Mutations in an antibody Fv against nucleoside 2-deoxyribosyltransferase

The target is a bacterial nucleoside 2-deoxyribosyltransferase: MKKVFLGGTCNGSTWRDTLIKNLKIDYFKPCAEHWTTEMMEEEIKQRAECDFCLYVITPKMTGIYSIAEVVDDSNKRPGKTIFSYLTEDEGYVFSEHQLKSLEQTGKMIQENGAAFFKTLTETADYLNNH

The starting Fv, numbered sequentially along its heavy (H:) and light (L:) chains, is: VH: QVQLVQSGAEVKKPGSSVKVSCKASGYSIDRNAISWVRQAPGQGLEYLGYIIPKKDETNYNEKFKGRVTITADKSTSTAYMELSSLRSEDTAVYYCARGLRQGDTIVGLDVWGQGTMVTVSS VL: DVVMTQSPLSLPVTLGQPASISCRSSQSLLNSDGNTLLNWFQQRPGQSPRRLIYKASRRFSGVPDRFSGSGSGTDFTLKISRVEAEDVGVYYCMQAVQLPWTFGQGTKLEIK

The predicted pose of the binder on its target:
Amino acid sequence: MKKVFLGGTCNGSTWRDTLIKNLKIDYFKPCAEHWTTEMMEEEIKQRAECDFCLYVITPKMTGIYSIAEVVDDSNKRPGKTIFSYLTEDEGYVFSEHQLKSLEQTGKMIQENGAAFFKTLTETADYLNNH
Amino acid sequence: QVQLVQSGAEVKKPGSSVKVSCKASGYSIDRNAISWVRQAPGQGLEYLGYIIPKKDETNYNEKFKGRVTITADKSTSTAYMELSSLRSEDTAVYYCARGLRQGDTIVGLDVWGQGTMVTVSS
Amino acid sequence: DVVMTQSPLSLPVTLGQPASISCRSSQSLLNSDGNTLLNWFQQRPGQSPRRLIYKASRRFSGVPDRFSGSGSGTDFTLKISRVEAEDVGVYYCMQAVQLPWTFGQGTKLEIK
Repeated sequence: MKKVFLGGTCNGSTWRDTLIKNLKIDYFKPCAEHWTTEMMEEEIKQRAECDFCLYVITPKMTGIYSIAEVVDDSNKRPGKTIFSYLTEDEGYVFSEHQLKSLEQTGKMIQENGAAFFKTLTETADYLNNH
Repeated sequence: QVQLVQSGAEVKKPGSSVKVSCKASGYSIDRNAISWVRQAPGQGLEYLGYIIPKKDETNYNEKFKGRVTITADKSTSTAYMELSSLRSEDTAVYYCARGLRQGDTIVGLDVWGQGTMVTVSS
Repeated sequence: DVVMTQSPLSLPVTLGQPASISCRSSQSLLNSDGNTLLNWFQQRPGQSPRRLIYKASRRFSGVPDRFSGSGSGTDFTLKISRVEAEDVGVYYCMQAVQLPWTFGQGTKLEIK
């Protein structure tokens, strides 16, 4: 059974739970309240071993590192890399500048040969059929 | 599924007060503003004010001249709106609604409660 | 206070035909961050208001793409490309640039 790394926005967002309801493959959630060396090592291992690396960015994001990760992955492992962003999350929305930047990032990722989807439904469908 | 569930209908006499509750489920009200809006029968929408529970910050529509008090209890995820010195023209459905947030700016309203009918009559 | 003026106040439309609702503000709805803070809501008969559009042109998730918002400054439009029976109700614009937030009078959309 194939497995997907569910990277991207944490900060209490529930996007992973929404995706998982329609997901037919195995997954790894790289979210922890208390970081340990063991947890960090497991995350690195899972990111390397999963058949897909998905990065979903929502307006609840607090840092930008996942964006760098997905762009880097799209260059190194385009066949395994999937990017998506959501325009709303729990009453939060992006600015117009952020939306333009996320769209351009998605287009860059596609130009590298990786996948870019605008919805969790499309993302789940892709993962379930590939 | 985010929901705002409001307290039941009230019938009040002129000069009294009413306190309407708005309980959030599916998220914590601490994270976002709760606004209050009313609608008189057959009429449009009128903004009353808001609270941002995390900051304990309120803002009120001056039209109500200090008759409105908005509070929140973060431990129960519940906001309250109290309207005092009631008049017959205060007869309306009272709604709570979640603020739509872009960073630190509130840019609109998002999820609405089901409404609470308040009838003021002699 | 910012005055919001909608037209028409009553809008009978043939099923399957387009509808257009105008909203004008007494001052610009552009804030200091470059956002246009105009919201649209739908209120079906007997229901609470429901979110449609934020920032003049952004549809909320789950809103059909037959709904579109446009405009800037003081002049705004909500369009429904093909009216369906479920679209019956009252539509409100609201400005969120200056407290107290204010609504238009509402536009009652009916199937004729």

All structures and effects on binding described here come from calculation rather than experiment.

The first trial mutates H:Asp110 to Pro in CDR-H3 and L:Lys55 to His in CDR-L2, leaving predicted affinity about the same. Lysine forms a salt bridge with target Glu96 and a hydrogen bond to the target's Phe94 backbone, whereas histidine only hydrogen-bonds to Glu96. Proline gives up a marginal contact with target Gly91. New backbone hydrogen bonds, from H:Arg98 to target Glu90 and from L:Asn35 to Glu96, may compensate. The starting design remains the parent.

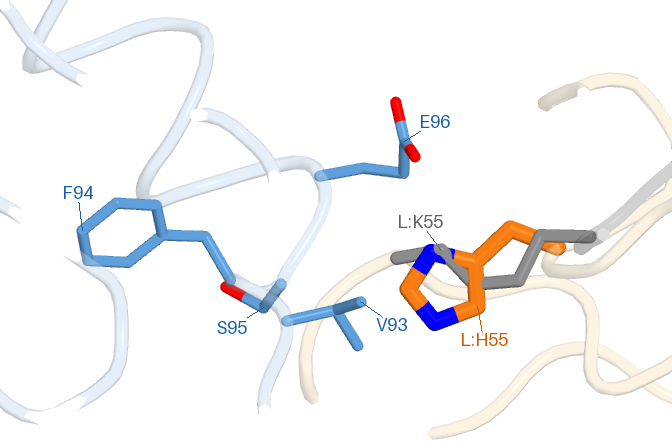
L:Lys55 to His beside target Val93 through Glu96, with the old side chain gray, the new one orange and target residues blue. The close-ups each come from a single predicted structure, whose polar contacts are dashed; the text counts only contacts that most of the models share.

Changing H:Asp30 to Ser in CDR-H1 also makes little difference to predicted binding and is not kept. Neither side chain steadily contacts the target, although nearby H:Asn32 gains a hydrogen bond to the target's Glu90 backbone.

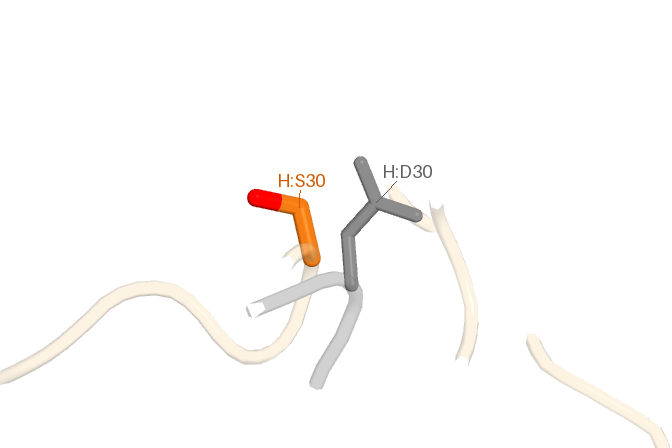
H:Asp30 to Ser, with no target residue close enough to draw.

The pairing of H:Leu100 to Arg in CDR-H3 with L:Arg58 to Met in CDR-L2 is predicted to impair binding severely. In the parent, H:Leu100 rests against target Gly91 and Val93, while L:Arg58 forms a salt bridge with target Glu96 and touches target Leu99. The variant cannot be placed reliably. Putting a charge into a nonpolar contact and removing a salt bridge are both plausible costs.

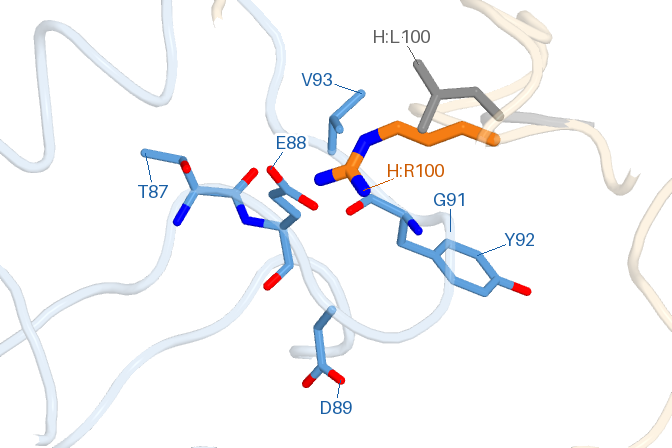
H:Leu100 to Arg, overlaid on the parent's pose, near target Thr87, Glu88, Asp89, Gly91, Tyr92 and Val93.

With H:Arg31 to Asn, H:Arg98 to Lys and L:Arg58 to Gln, predicted affinity falls sharply. The parent's H:Arg31 in CDR-H1 grazes target Tyr92, and H:Arg98 in CDR-H3 lies against target Glu90. The new contacts are unknown because the pose is again uncertain. Loss of the L:Arg58 charge is shared with the preceding trial, making it a suspect.

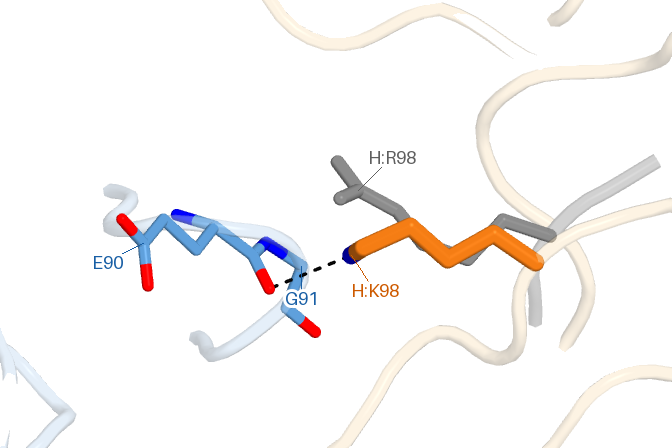
H:Arg98 to Lys beside target Glu90 and Gly91.

The next trial combines H:Asn32 to Leu, H:Arg101 to Gln and L:Leu99 to Asp, with no appreciable change in predicted affinity. In CDR-H1, leucine settles against target Gly91 and Tyr92, where asparagine only skimmed the loop. In CDR-H3, glutamine loses arginine's contact with Tyr92 but retains the main-chain hydrogen bonds to target Gly91 and Val93, suggesting that these do not require arginine. Position L:99 in CDR-L3 stays off the interface, and the parent is retained.

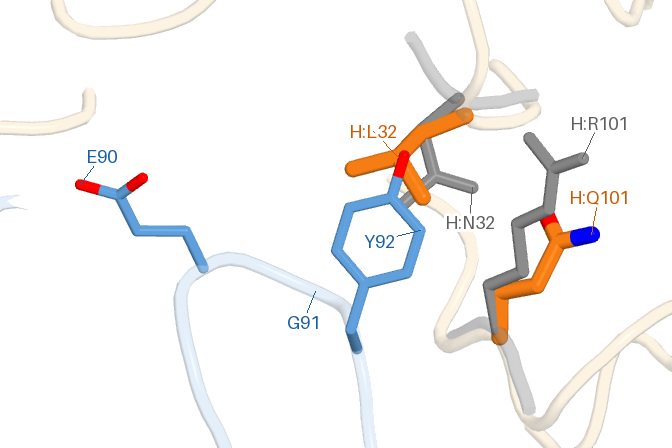
H:Arg101 to Gln and H:Asn32 to Leu near target Glu90, Gly91 and Tyr92.

Mutating H:Asn32 to Tyr, H:Arg101 to Ser and L:Tyr54 to Arg is strongly disfavored by the calculation. No dependable pose emerges. The framework residue L:Tyr54 normally contacts target Val93, a nonpolar side chain probably better suited to a ring than to a charge. Extra bulk at H:32 or the short serine at H:101 could also contribute.

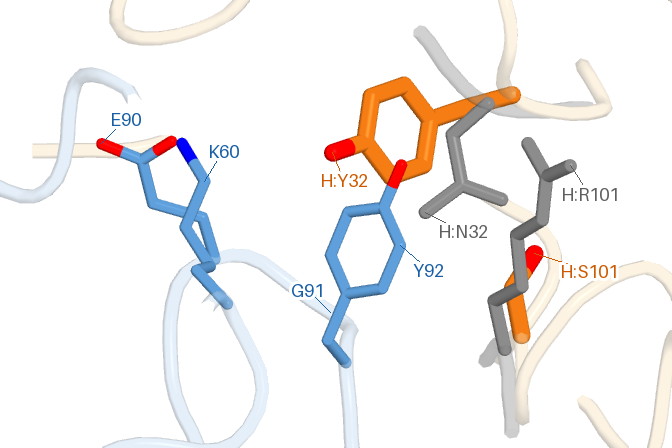
H:Arg101 to Ser and H:Asn32 to Tyr, overlaid on the parent's pose, with target Lys60, Glu90, Gly91 and Tyr92.

Predicted affinity holds level after H:Arg31 to Gly and L:Ser61 to Phe, so neither is adopted. Glycine sheds only a glancing contact with target Tyr92. In CDR-L2, phenylalanine preserves the backbone hydrogen bond to target Glu88, and neighboring L:Phe60 takes over serine's packing there, which may explain the tolerance.

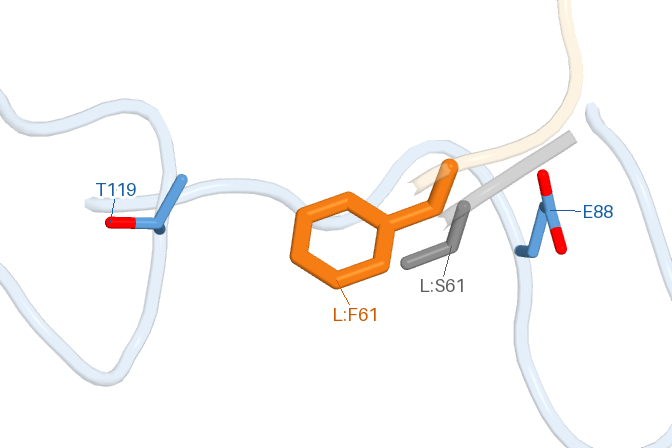
L:Ser61 to Phe near target Glu88 and Thr119.

Together, H:Gly103 to Gln in CDR-H3 and L:Arg58 to Tyr are predicted to diminish binding. Glycine brushes target Val93, and glutamine adds only faint contacts with target Ser95 and Gln98. Tyrosine scarcely reaches target Glu96 and Leu99, and the salt bridges to Glu96 from both L:58 and L:Lys55 disappear. Lost charge pairing is a likely cause, though the glycine replacement may matter too.

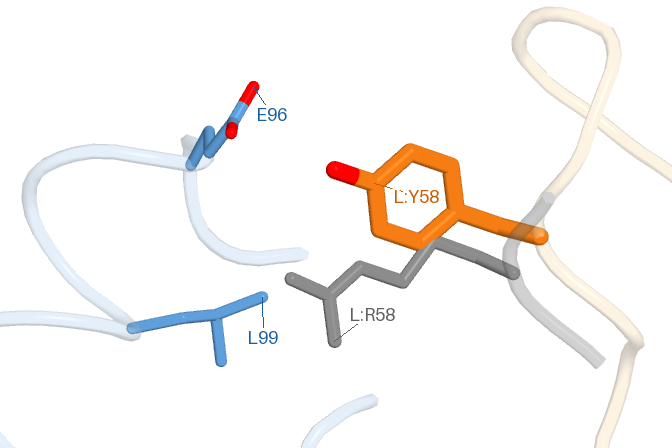
L:Arg58 to Tyr beside target Glu96 and Leu99.

The calculation is indifferent to L:Asn35 to Val in CDR-L1 combined with L:Arg59 to Tyr in CDR-L2. Arginine only grazes target Glu88, while asparagine and both replacements make no lasting contact. These positions appear peripheral, and the parent stands.

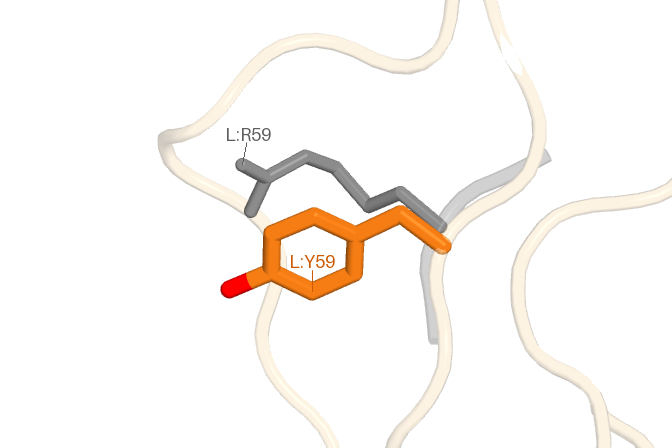
L:Arg59 to Tyr, with no target residue within drawing range.

With H:Asn32 to Leu and H:Asp110 to Tyr, predicted affinity rises. Tyrosine lies against target Glu90 and Gly91, where aspartate hardly reached Gly91, while leucine makes no steady contact in this model. H:Arg98 trades its packing on Glu90 for a hydrogen bond to that residue's backbone, and L:Arg51 loses its salt bridge to target Glu88. Replacing a negative charge with a ring plausibly suits this acidic loop, although the mutations are not separated. Both enter the new parent.

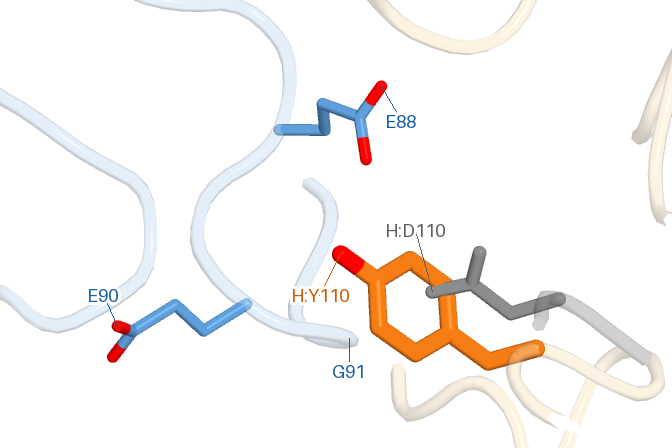
H:Asp110 to Tyr near target Glu88, Glu90 and Gly91.

After H:Arg101 to Leu and H:Gly103 to Val, predicted affinity is much lower. Leucine keeps the main-chain hydrogen bonds and the contact with target Tyr92, but valine loses glycine's light touch on target Val93, and the pose shifts. The contacts explain little of so large a drop. One possibility is that branched valine disturbs a loop conformation that glycine allows.

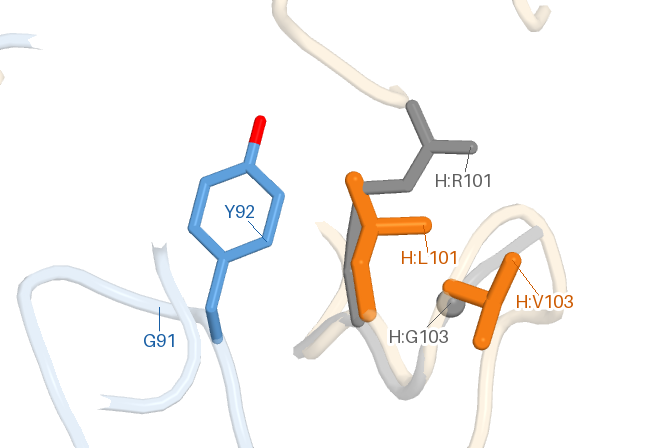
H:Arg101 to Leu and H:Gly103 to Val with target Gly91 and Tyr92.

The single mutation H:Val107 to Ile in CDR-H3 is predicted to improve binding and is carried forward. Both side chains only brush target Val93. Meanwhile, H:Leu100 loses its packing with Val93, as does L:Arg58 with target Leu99. The contacts do not account for the gain.

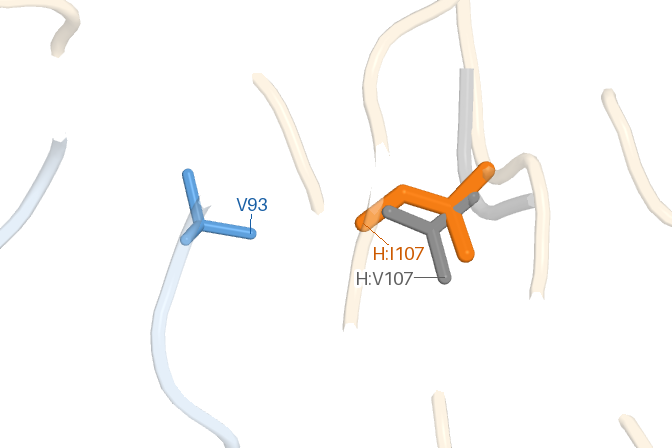
H:Val107 to Ile beside target Val93.

On its own, H:Arg101 to Ile leaves predicted affinity essentially unchanged, and the parent keeps arginine. Isoleucine reproduces the main-chain hydrogen bonds to target Gly91 and Val93 and the packing against Tyr92. A positive charge therefore seems unnecessary here, which casts more suspicion on H:Val103 than on H:Leu101 in the earlier pair.

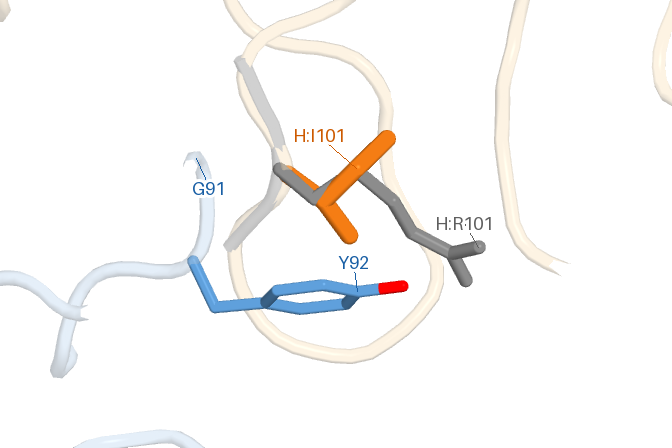
H:Arg101 to Ile beside target Gly91 and Tyr92.

Mutating H:Leu100 to Phe is predicted to impair binding. Phenylalanine contacts target Gly91 and Val93, whereas the parent's leucine packs only against Gly91, and H:Tyr110 gains a hydrogen bond to target Glu88. These added contacts do not explain the decline, though the rigid ring may fit the space less comfortably. Leucine stays.

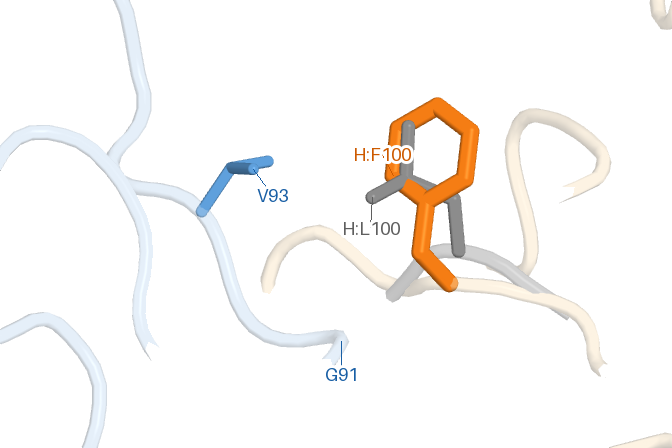
H:Leu100 to Phe beside target Gly91 and Val93.

The combination of H:Ala33 to Gly, H:Arg101 to Ile and L:Asn31 to Asp is predicted to boost binding, and all three are kept. Neither H:33 in CDR-H1 nor L:31 in CDR-L1 steadily contacts the target before or after, and isoleucine preserves arginine's interactions. However, H:Leu32 now meets target Tyr92, and H:Leu100 regains target Val93. Because H:Ile101 alone is neutral, the gain seems to need at least one of the other mutations, perhaps through an adjustment of the loops.

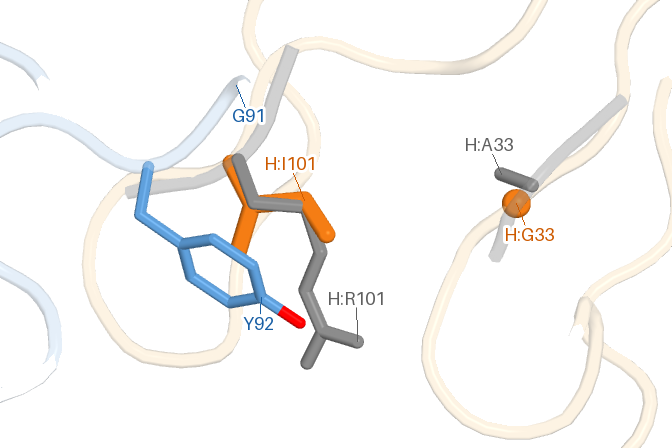
H:Arg101 to Ile and H:Ala33 to Gly with target Gly91 and Tyr92.

This variant is the best overall, with much higher predicted affinity than the starting design. It carries H:Leu32, H:Gly33, H:Ile101, H:Ile107, H:Tyr110 and L:Asp31.

Its sequence is: VH: QVQLVQSGAEVKKPGSSVKVSCKASGYSIDRLGISWVRQAPGQGLEYLGYIIPKKDETNYNEKFKGRVTITADKSTSTAYMELSSLRSEDTAVYYCARGLIQGDTIIGLYVWGQGTMVTVSS VL: DVVMTQSPLSLPVTLGQPASISCRSSQSLLDSDGNTLLNWFQQRPGQSPRRLIYKASRRFSGVPDRFSGSGSGTDFTLKISRVEAEDVGVYYCMQAVQLPWTFGQGTKLEIK

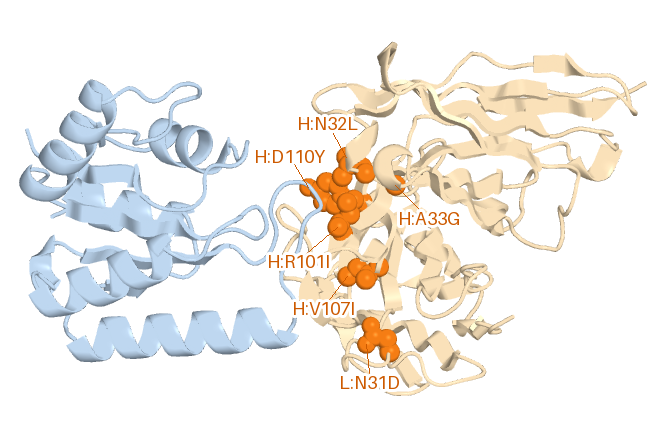
The final complex, with the target pale blue, the binder pale orange and side chains that differ from the start as orange spheres.

The predictions favor a binder that holds the target's Glu88 to Ser95 loop and the adjoining helix mainly through CDR-H3 and CDR-L2. The H:101 backbone pairs with target Gly91 and Val93, and its side chain can be arginine or isoleucine against Tyr92. Around it, the preferred design places leucines at H:32 and H:100, glutamine at H:102 along target Val93 to Ser95, isoleucine at H:107, and tyrosines at H:110 and L:54. Polar contacts address the target's glutamates: H:Arg98 bonds to the Glu90 backbone, the L:61 backbone bonds to Glu88, and positively charged L:Lys55 and L:Arg58 pair with Glu96.

The calculation disfavors phenylalanine at H:100. It also disfavors every variant that puts arginine there or replaces L:Arg58, H:Gly103, H:Arg98 or L:Tyr54. Those changes occur only in combinations, so their individual costs remain uncertain, but the predictions most consistently support keeping the charge at L:58 and the glycine at H:103.